Side-chain substitutions in a minibinder against a Chloroflexota hydrogenase maturation protease

Target protease sequence: MKTLVLGLGNPLLCDDAVGLHTVRRLQPLLSGAADVEVDEDYRGGLRLMERLIGFDRAIIVDAICSGAAPGTVHRLSPDGIPTQHSASAHDANLRTALEFGRQAGAQLPADDRILLIGIEASDVLSFRESLTPEVQAAIPGAVRMILEELEAGRGKT

Starting binder sequence, 84 residues: DDEDDEDEELIERLRQQERDLDEAARDIVKAFARIIRAFERRHGDAGNDPDDDLLDEMRQYMEDLLDEVEPIKARIRQYIRRRQ

This is the structural model for those sequences.
């Protein structure tokens, strides 16, 4: 089983970078795992779907703005992404891109093998390279959740 | 006052991101064309029409991604201007 862990975000838009910071924390913890690839991508959309080709499972880490308290960590499926009020659409309509890719013949993970880790943002509009304190504080919990998901997936048949 | 507190390193990264966003917009168009062509090849034999609803959803998705690019570039330009 081959898993992609992918952090999304714009590194210059404050909390929009939280997915990038999260996977950077994961990288050294997973450097010896041959069945897990860890990466970052600023460019979502169809490039996101194409990045998933050839993997059995994916975990995508991104900022969301759903009205919950900043720093809340959500577990979502591709169909469960709430409407975002943000400067980014990089994981919007992922389900549509996946369906189109499958009908075009791409080998993509099934929807129940794609997990979205959404971290509730406070500020995705200020031009800053740092996170707000509440969002930064969410990262250790998000990292633990991802590691737990990876271990659980290894026990599945 | 606040205008004297310039972050030259951030401004340079924003100028680079503005250039990168132009390239990203071109890449979005190319990726959609590539994938639509692959879809049409797989489904375009005689007697079968493509799923028009899915194609329309993909076109809307491309347009939504492209519509995100210019507002970000405009905000970058305004931010740099206000830091003078």
């Amino acid at each position: 089983m081959k898993t992609l862990v992918l952090g999304l975000g714009n590194p210059l838009l404050c909390d929009d970078a939280v997915g990038l910071h999260t996977v950077r924390r994961l990288q050294p913890l997973l450097s010896g795992a041959a069945d897990v690839e860890v990466d970052e991508d600023y460019r979502g959309g169809l490039r996101l779907m194409e990045r998933l080709i050839g993997f059995d499972r994916a975990i995508i880490v991104d900022a969301i703005c759903s009205g919950a308290a900043p720093g809340t960590v959500h577990r979502l499926s591709p169909d469960g992404i709430p409407t975002q009020h943000s400067a980014s659409a990089h994981d919007a309509n992922l389900r549509t891109a996946l369906e189109f890719g499958r009908q075009a013949g791409a080998q993509l993970p099934a929807d129940d093998r794609i997990l979205l880790i959404g971290i509730e943002a406070s500020d995705v509009l200020s031009f800053r390279e740092s996170l707000t304190p509440e969002v930064q504080a969410a990262i250790p919990g998000a990292v633990r959740m991802i590691l737990e998901e990876l271990e659980a997936g290894r026990g599945k048949t | 006052d606040d205008e004297d507190d310039e972050d030259e390193e951030l401004i340079e990264r924003l100028r680079q991101q503005e250039r990168d966003l132009d390239e990203a917009a071109r890449d979005i168009v190319k990726a959609f064309a590539r994938i639509i062509r692959a879809f049409e090849r797989r489904h375009g034999d005689a007697g079968n029409d493509p799923d028009d609803d899915l194609l329309d959803e993909m076109r809307q998705y491309m347009e939504d991604l492209l519509d995100e690019v210019e507002p970000i570039k405009a905000r970058i330009r305004q931010y740099i201007r206000r830091r003078q």

The binder lays two helices across a site made of target helices and loops. In the helical part, target Leu46 and Phe100 form a hydrophobic surface that meets binder Ile35, Met58 and their neighbours, with the target's charged Arg43, Arg47 and Glu50 nearby. In the loops, target Asn10, Leu12, Leu125, Phe127 and Glu129 face binder Arg13, Leu14, Gln17, Arg75, Ile76 and Tyr79. All structures and outcomes here are computed predictions, and none comes from an experiment.

Round 1 changes binder Phe32 to Leu, and the variant performs about as well as the starting design in silico. Either side chain rests against target Leu46, suggesting that this contact does not require an aromatic ring. The starting design remains the current lead, the sequence on which the next round is built.

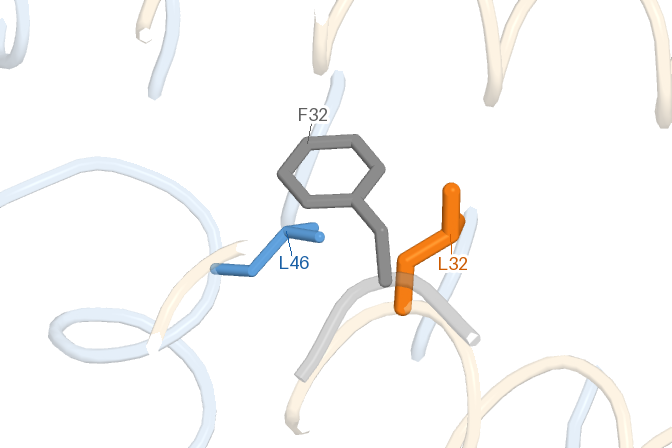
Binder Phe32 to Leu beside target Leu46, with the old side chain in gray, the new one in orange and the target in blue. In every panel, a dashed line is a polar contact in that particular model; the discussion ignores those that don't recur across predictions.

Round 2 combines Gln17 to Ile, Asp51 to Leu and Leu54 to Val, and the modelled interface deteriorates sharply. In the lead, binder Gln17 hydrogen-bonds to target Asn10, binder Leu54 lies against target Glu99, Phe100 and Gln103, and binder Asp51, in a loop, only grazes that glutamine. The variant cannot be placed reliably on the target. Losing the hydrogen bond is a plausible cause, but the substitutions cannot be separated, and none is kept.

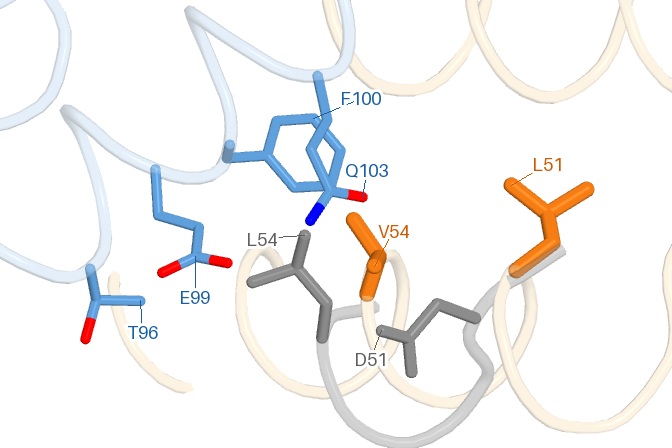
Leu54 to Val and Asp51 to Leu, overlaid on the earlier design's pose, with target Thr96, Glu99, Phe100 and Gln103.

In round 3, Asp27 to Val makes little difference to the prediction. The binder's first helix gives up a salt bridge with target Arg43, and the valine only brushes target Arg47. That ion pair appears dispensable, as salt bridges competing with water often are. The lead is unchanged.

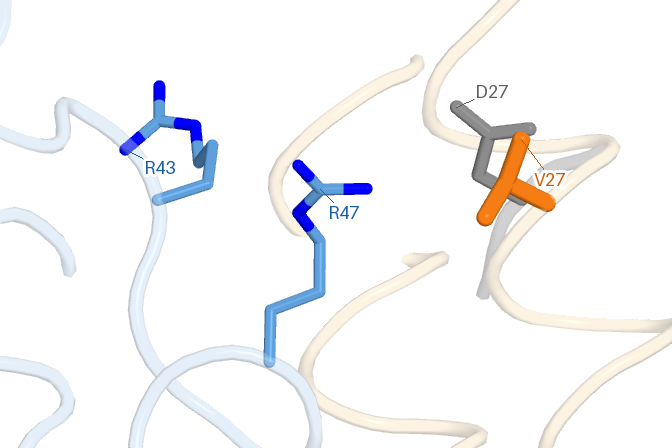
Asp27 to Val, with target Arg43 and Arg47.

Round 4 changes Tyr61 to Val, and the variant outperforms the current lead in silico. The tyrosine, on the binder's second helix, lies against target Gly45, Ala92, Asn93 and Ala97, whereas the valine meets target Asn93 and Thr96. Far from the substitution, binder Leu10 gains contact with target Phe127. A compact side chain may let the helices settle more comfortably across the site. Val61 is carried forward.

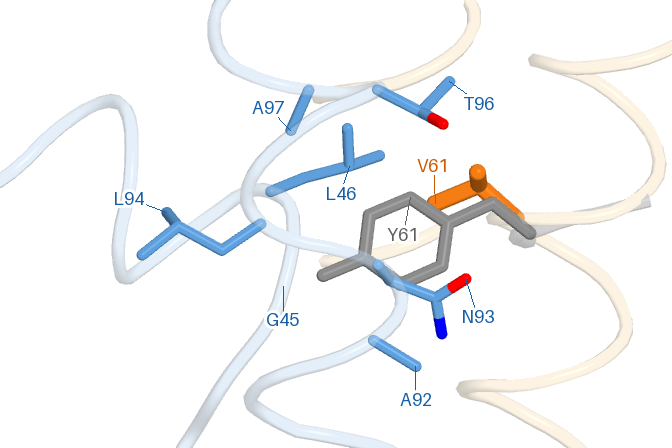
Tyr61 to Val among target Gly45, Ala92, Asn93, Thr96 and Ala97.

Round 5 pairs Gln17 to Trp with Tyr79 to Met, and the design underperforms badly in silico. No dependable bound arrangement emerges. Tryptophan may be too bulky for the place glutamine occupies beside target Asn10 and Leu12, while methionine removes an aromatic partner of target Phe127. Either could be responsible, and both are discarded.

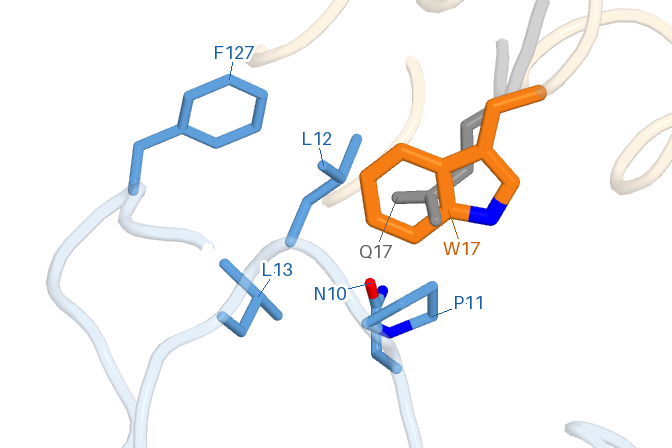
Gln17 to Trp, with target Asn10, Pro11, Leu12, Leu13 and Phe127.

With Gln17 to Ile and Val61 to Tyr in round 6, the modelled interface deteriorates severely, and the binder's placement is again uncertain. Tyr61 is compatible with a defined pose in the starting binder, so suspicion falls mainly on isoleucine, whose side chain cannot hydrogen-bond to target Asn10. This remains an inference, since it is not tested alone. The lead stands.

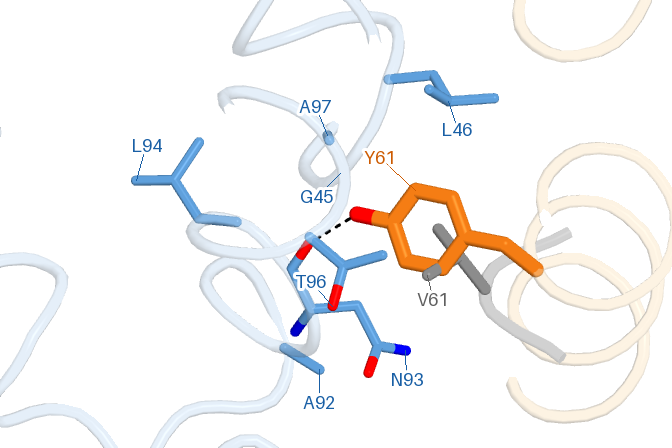
Val61 to Tyr, with target Gly45, Leu46, Asn93 and Thr96.

Round 7 introduces Arg13 to Lys and Leu65 to Glu, and the modelled interface improves. Lysine preserves the contact with target Leu12 and the salt bridge with target Glu129. Glutamate stays against target Gly45 and Leu46, as leucine does, but also reaches Gly44 and hydrogen-bonds to the backbone of Gly45 and Leu46. These residues begin a target helix, where free amide groups and the helix dipole generally suit a carboxylate. That is an attractive explanation, although the substitutions arrive together and binder Glu68 also gains a hydrogen bond to target His90. Both substitutions enter the lead.

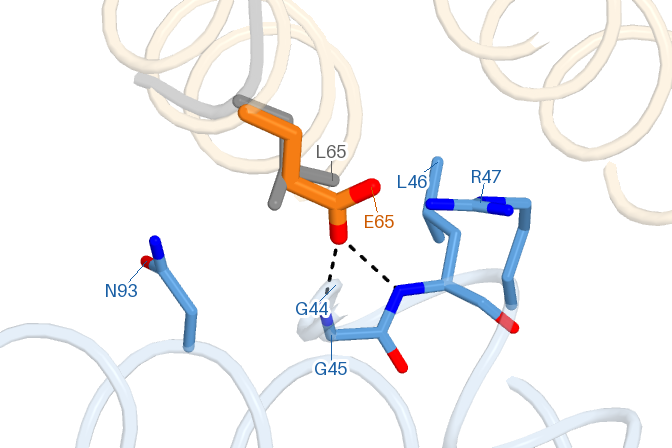
Leu65 to Glu beside target Gly44, Gly45, Leu46 and Arg47.

Round 8, Leu55 to His, leaves the prediction essentially level. The leucine has only glancing contact with target Phe100 in the current lead, and histidine finds no lasting partner, so there seems little to lose. The binder keeps Leu55.

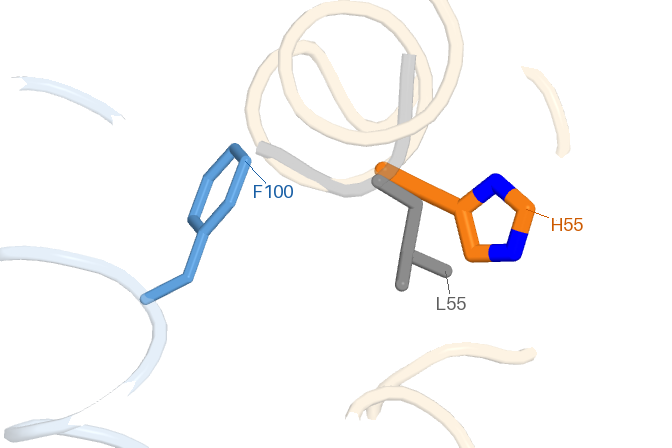
Leu55 to His, with target Phe100.

Round 9 changes Ala24 to Glu, and the variant roughly matches the lead in silico. Where alanine has no consistent contact, glutamate lies against target Tyr42 and forms a salt bridge with target Arg43. Meanwhile, binder Glu68 loses its hold on target His90. The gain and loss may cancel, or the new ion pair may be worth little. The substitution is not adopted.

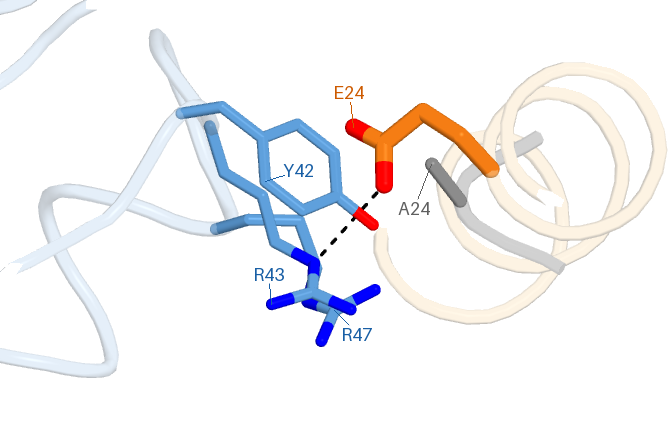
Ala24 to Glu, with target Tyr42, Arg43 and Arg47.

Round 10 brings Lys13 to Arg, Arg34 to Leu and Leu54 to Asp, and the combination underperforms in silico. Binder position 13 keeps the same partners. Position 34 loses its salt bridge with target Glu50 and gains nothing in return, while position 54 now sets a charge against the hydrophobic ring of target Phe100. These latter changes are the likelier liabilities, though their shares are unknown. The lead is retained.

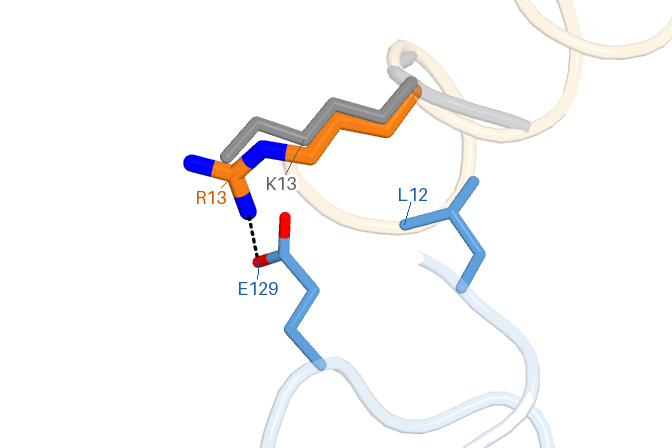
Lys13 to Arg, with target Leu12 and Glu129.

Round 11 combines Ala31 to Ile, Ile35 to Thr and Met58 to Ala, and the result outperforms the current lead in silico. Alanine at binder position 31 scarcely reaches target Leu46, Arg47 and Glu50, whereas isoleucine fits against them. The smaller residues at positions 35 and 58 still touch target Phe100, but the former releases target Met49 and the latter target Leu46 and Thr96. Elsewhere, target Arg47 gains a salt bridge with binder Asp27 and contact with binder Ile28, and binder Phe32 reaches target Phe100. Redistributing bulk seems to seat the first helix better, though no single substitution can be credited. All three are carried forward.

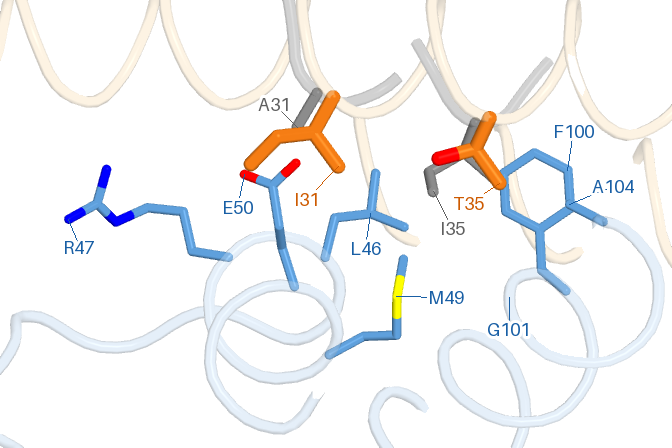
Ile35 to Thr and Ala31 to Ile, with target Leu46, Arg47, Met49, Glu50 and Phe100.

In round 12, Ala24 to Glu, Ile28 to Val and Thr35 to Val produce no appreciable change in silico. Binder position 24 switches from target Arg47 to Tyr42, and position 28 leaves that arginine to skim target Leu46. Valine meets target Phe100 as the similarly shaped threonine does, suggesting that the hydroxyl is not essential. None is kept.

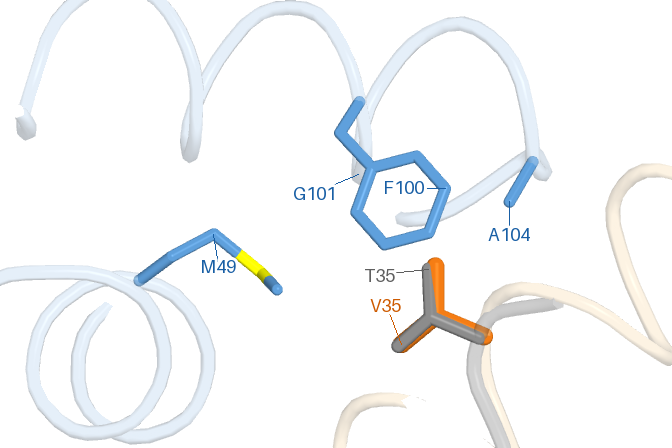
Thr35 to Val, with target Met49, Phe100, Gly101 and Ala104.

Round 13 makes Gln17 to Asn, Thr35 to Val and His43 to Asn, and the modelled interface holds about steady. Binder Asn17 maintains the hydrogen bond to target Asn10 and the contact with Leu12, and adds a hydrogen bond to target Tyr42. Binder Val35 stays on target Phe100, while binder position 43 loses its bond to the backbone of target Gln103. The contrast with isoleucine and tryptophan suggests that an amide is what matters at position 17. The lead does not change.

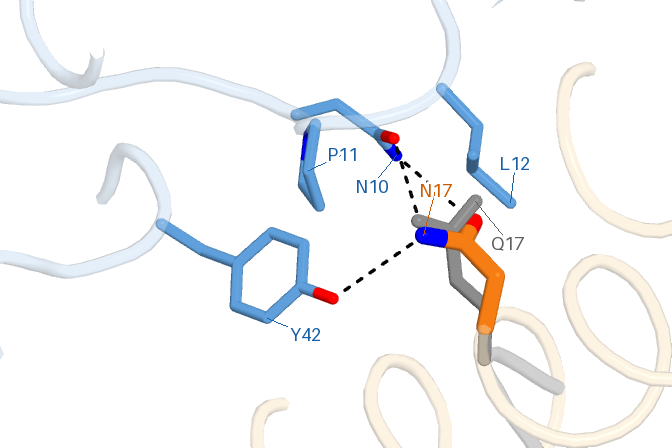
Gln17 to Asn, with target Asn10, Pro11, Leu12 and Tyr42.

Round 14 introduces Ile28 to Tyr, Thr35 to Tyr and Glu65 to Asn, with a computed outcome close to the lead's. Binder Tyr28 spans target Arg43 and Arg47. Binder Tyr35 spreads over target Met49, Ile53, Phe100 and Ala104 and hydrogen-bonds to Glu50. However, binder Asn65 loses the backbone bonds to target Gly45 and Leu46, and the salt bridge from binder Asp27 disappears. Added packing may offset the lost polar contacts. The variant is set aside.

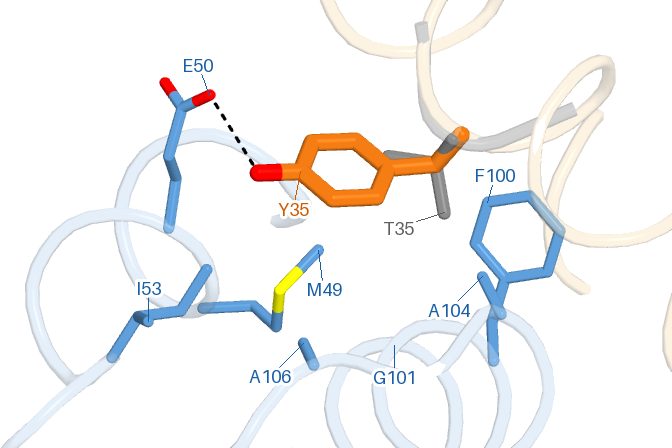
Thr35 to Tyr among target Met49, Glu50, Ile53, Phe100 and Ala104.

In round 15, Ala58 to Leu and Arg75 to Trp yield a design that underperforms by a wide margin in silico. Binder Arg75 hydrogen-bonds to the backbone of target Leu125 and lies along Leu125 and Phe127, whereas tryptophan makes no stable contact. The new leucine reaches target Leu46 as well as Phe100, but binder Phe32 loses both, and binder Lys13 leaves target Leu12. Loss of the arginine anchor is a likely cause, and crowding by leucine may contribute. Neither is kept.

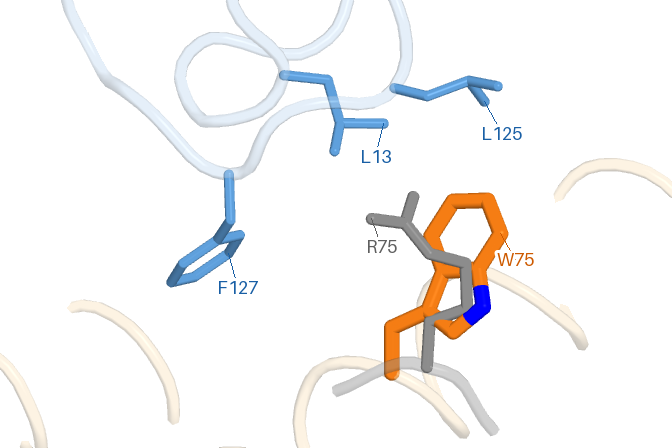
Arg75 to Trp, with target Leu13, Leu125 and Phe127.

Round 16, Glu8 to Arg with Lys30 to Arg, is effectively neutral in silico. Neither position on the binder's first helix engages the target steadily before or after, which probably explains the indifference even to a charge reversal. The lead stays.

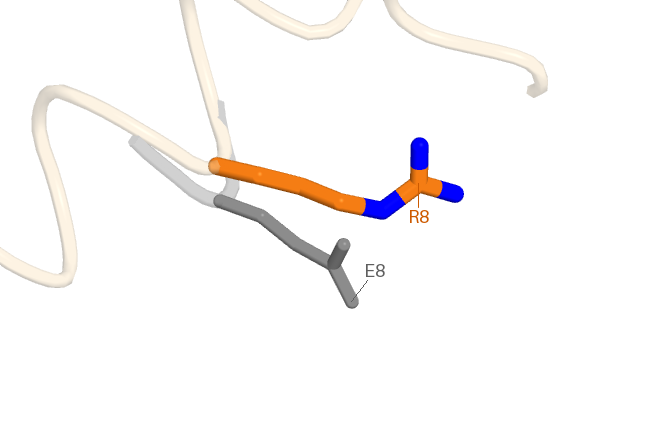
Glu8 to Arg, with no target residue near enough to be drawn.

Round 17 combines Gln17 to Asn, Thr35 to Val and Asp56 to Ala, and the prediction is on a par with the lead. Asparagine again bonds to target Asn10, valine again meets target Phe100, and binder position 56 has no regular partner in either form. A new contact between binder Ile72 and target Leu13 brings no evident benefit, and the substitutions are not adopted.

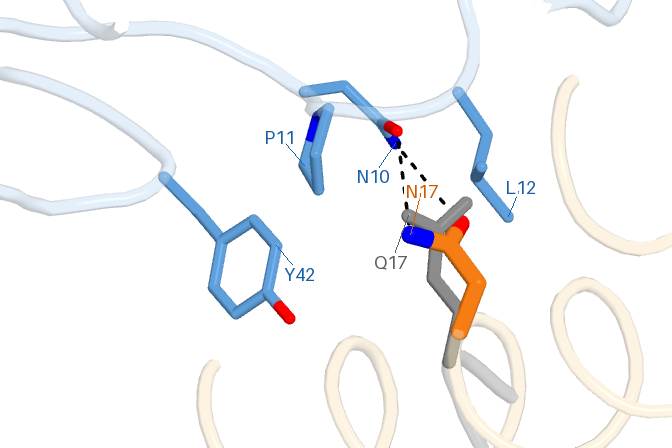
Gln17 to Asn beside target Asn10, Pro11, Leu12 and Tyr42.

The best design overall is that of round 11, carrying Arg13 to Lys, Ala31 to Ile, Ile35 to Thr, Met58 to Ala, Tyr61 to Val and Leu65 to Glu. It far outperforms the starting design in silico, and its interface is predicted with confidence.

Final binder sequence: DDEDDEDEELIEKLRQQERDLDEAARDIVKIFARTIRAFERRHGDAGNDPDDDLLDEARQVMEDELDEVEPIKARIRQYIRRRQ

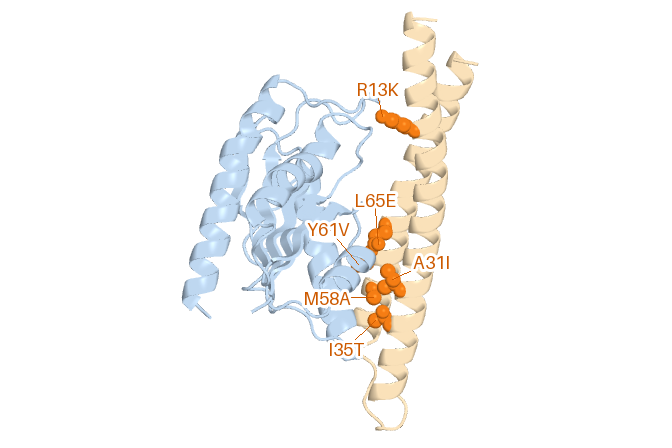
The final complex, with the target in pale blue, the binder in pale orange and side chains that differ from the start as orange spheres.

Against the target's loops, the predictions favor polar anchors surrounded by hydrophobic packing. These are an amide, Gln or Asn, at binder position 17 for target Asn10, Arg at 75 for the backbone of target Leu125, and Lys or Arg at 13 for target Glu129. Binder Leu10, Leu14, Ile76 and Tyr79 cover target Phe127.

Against the target's helices, they favor compact Val over Tyr at binder position 61, the only gain traced to a single substitution. With support from combined changes, they also favor Glu at 65 for the backbone of target Gly45 and Leu46, and Ile at 31 together with Ala at 58 and Thr or Val at 35 around target Leu46 and Phe100.

The predictions argue against hydrophobic replacements at binder position 17, Trp at 75 paired with Leu at 58, and Asp at 54 paired with loss of Arg34, although each warning rests on grouped substitutions. Adding or removing a salt bridge to target Arg43 changes little, and extra contacts alone do not ensure stronger predicted binding.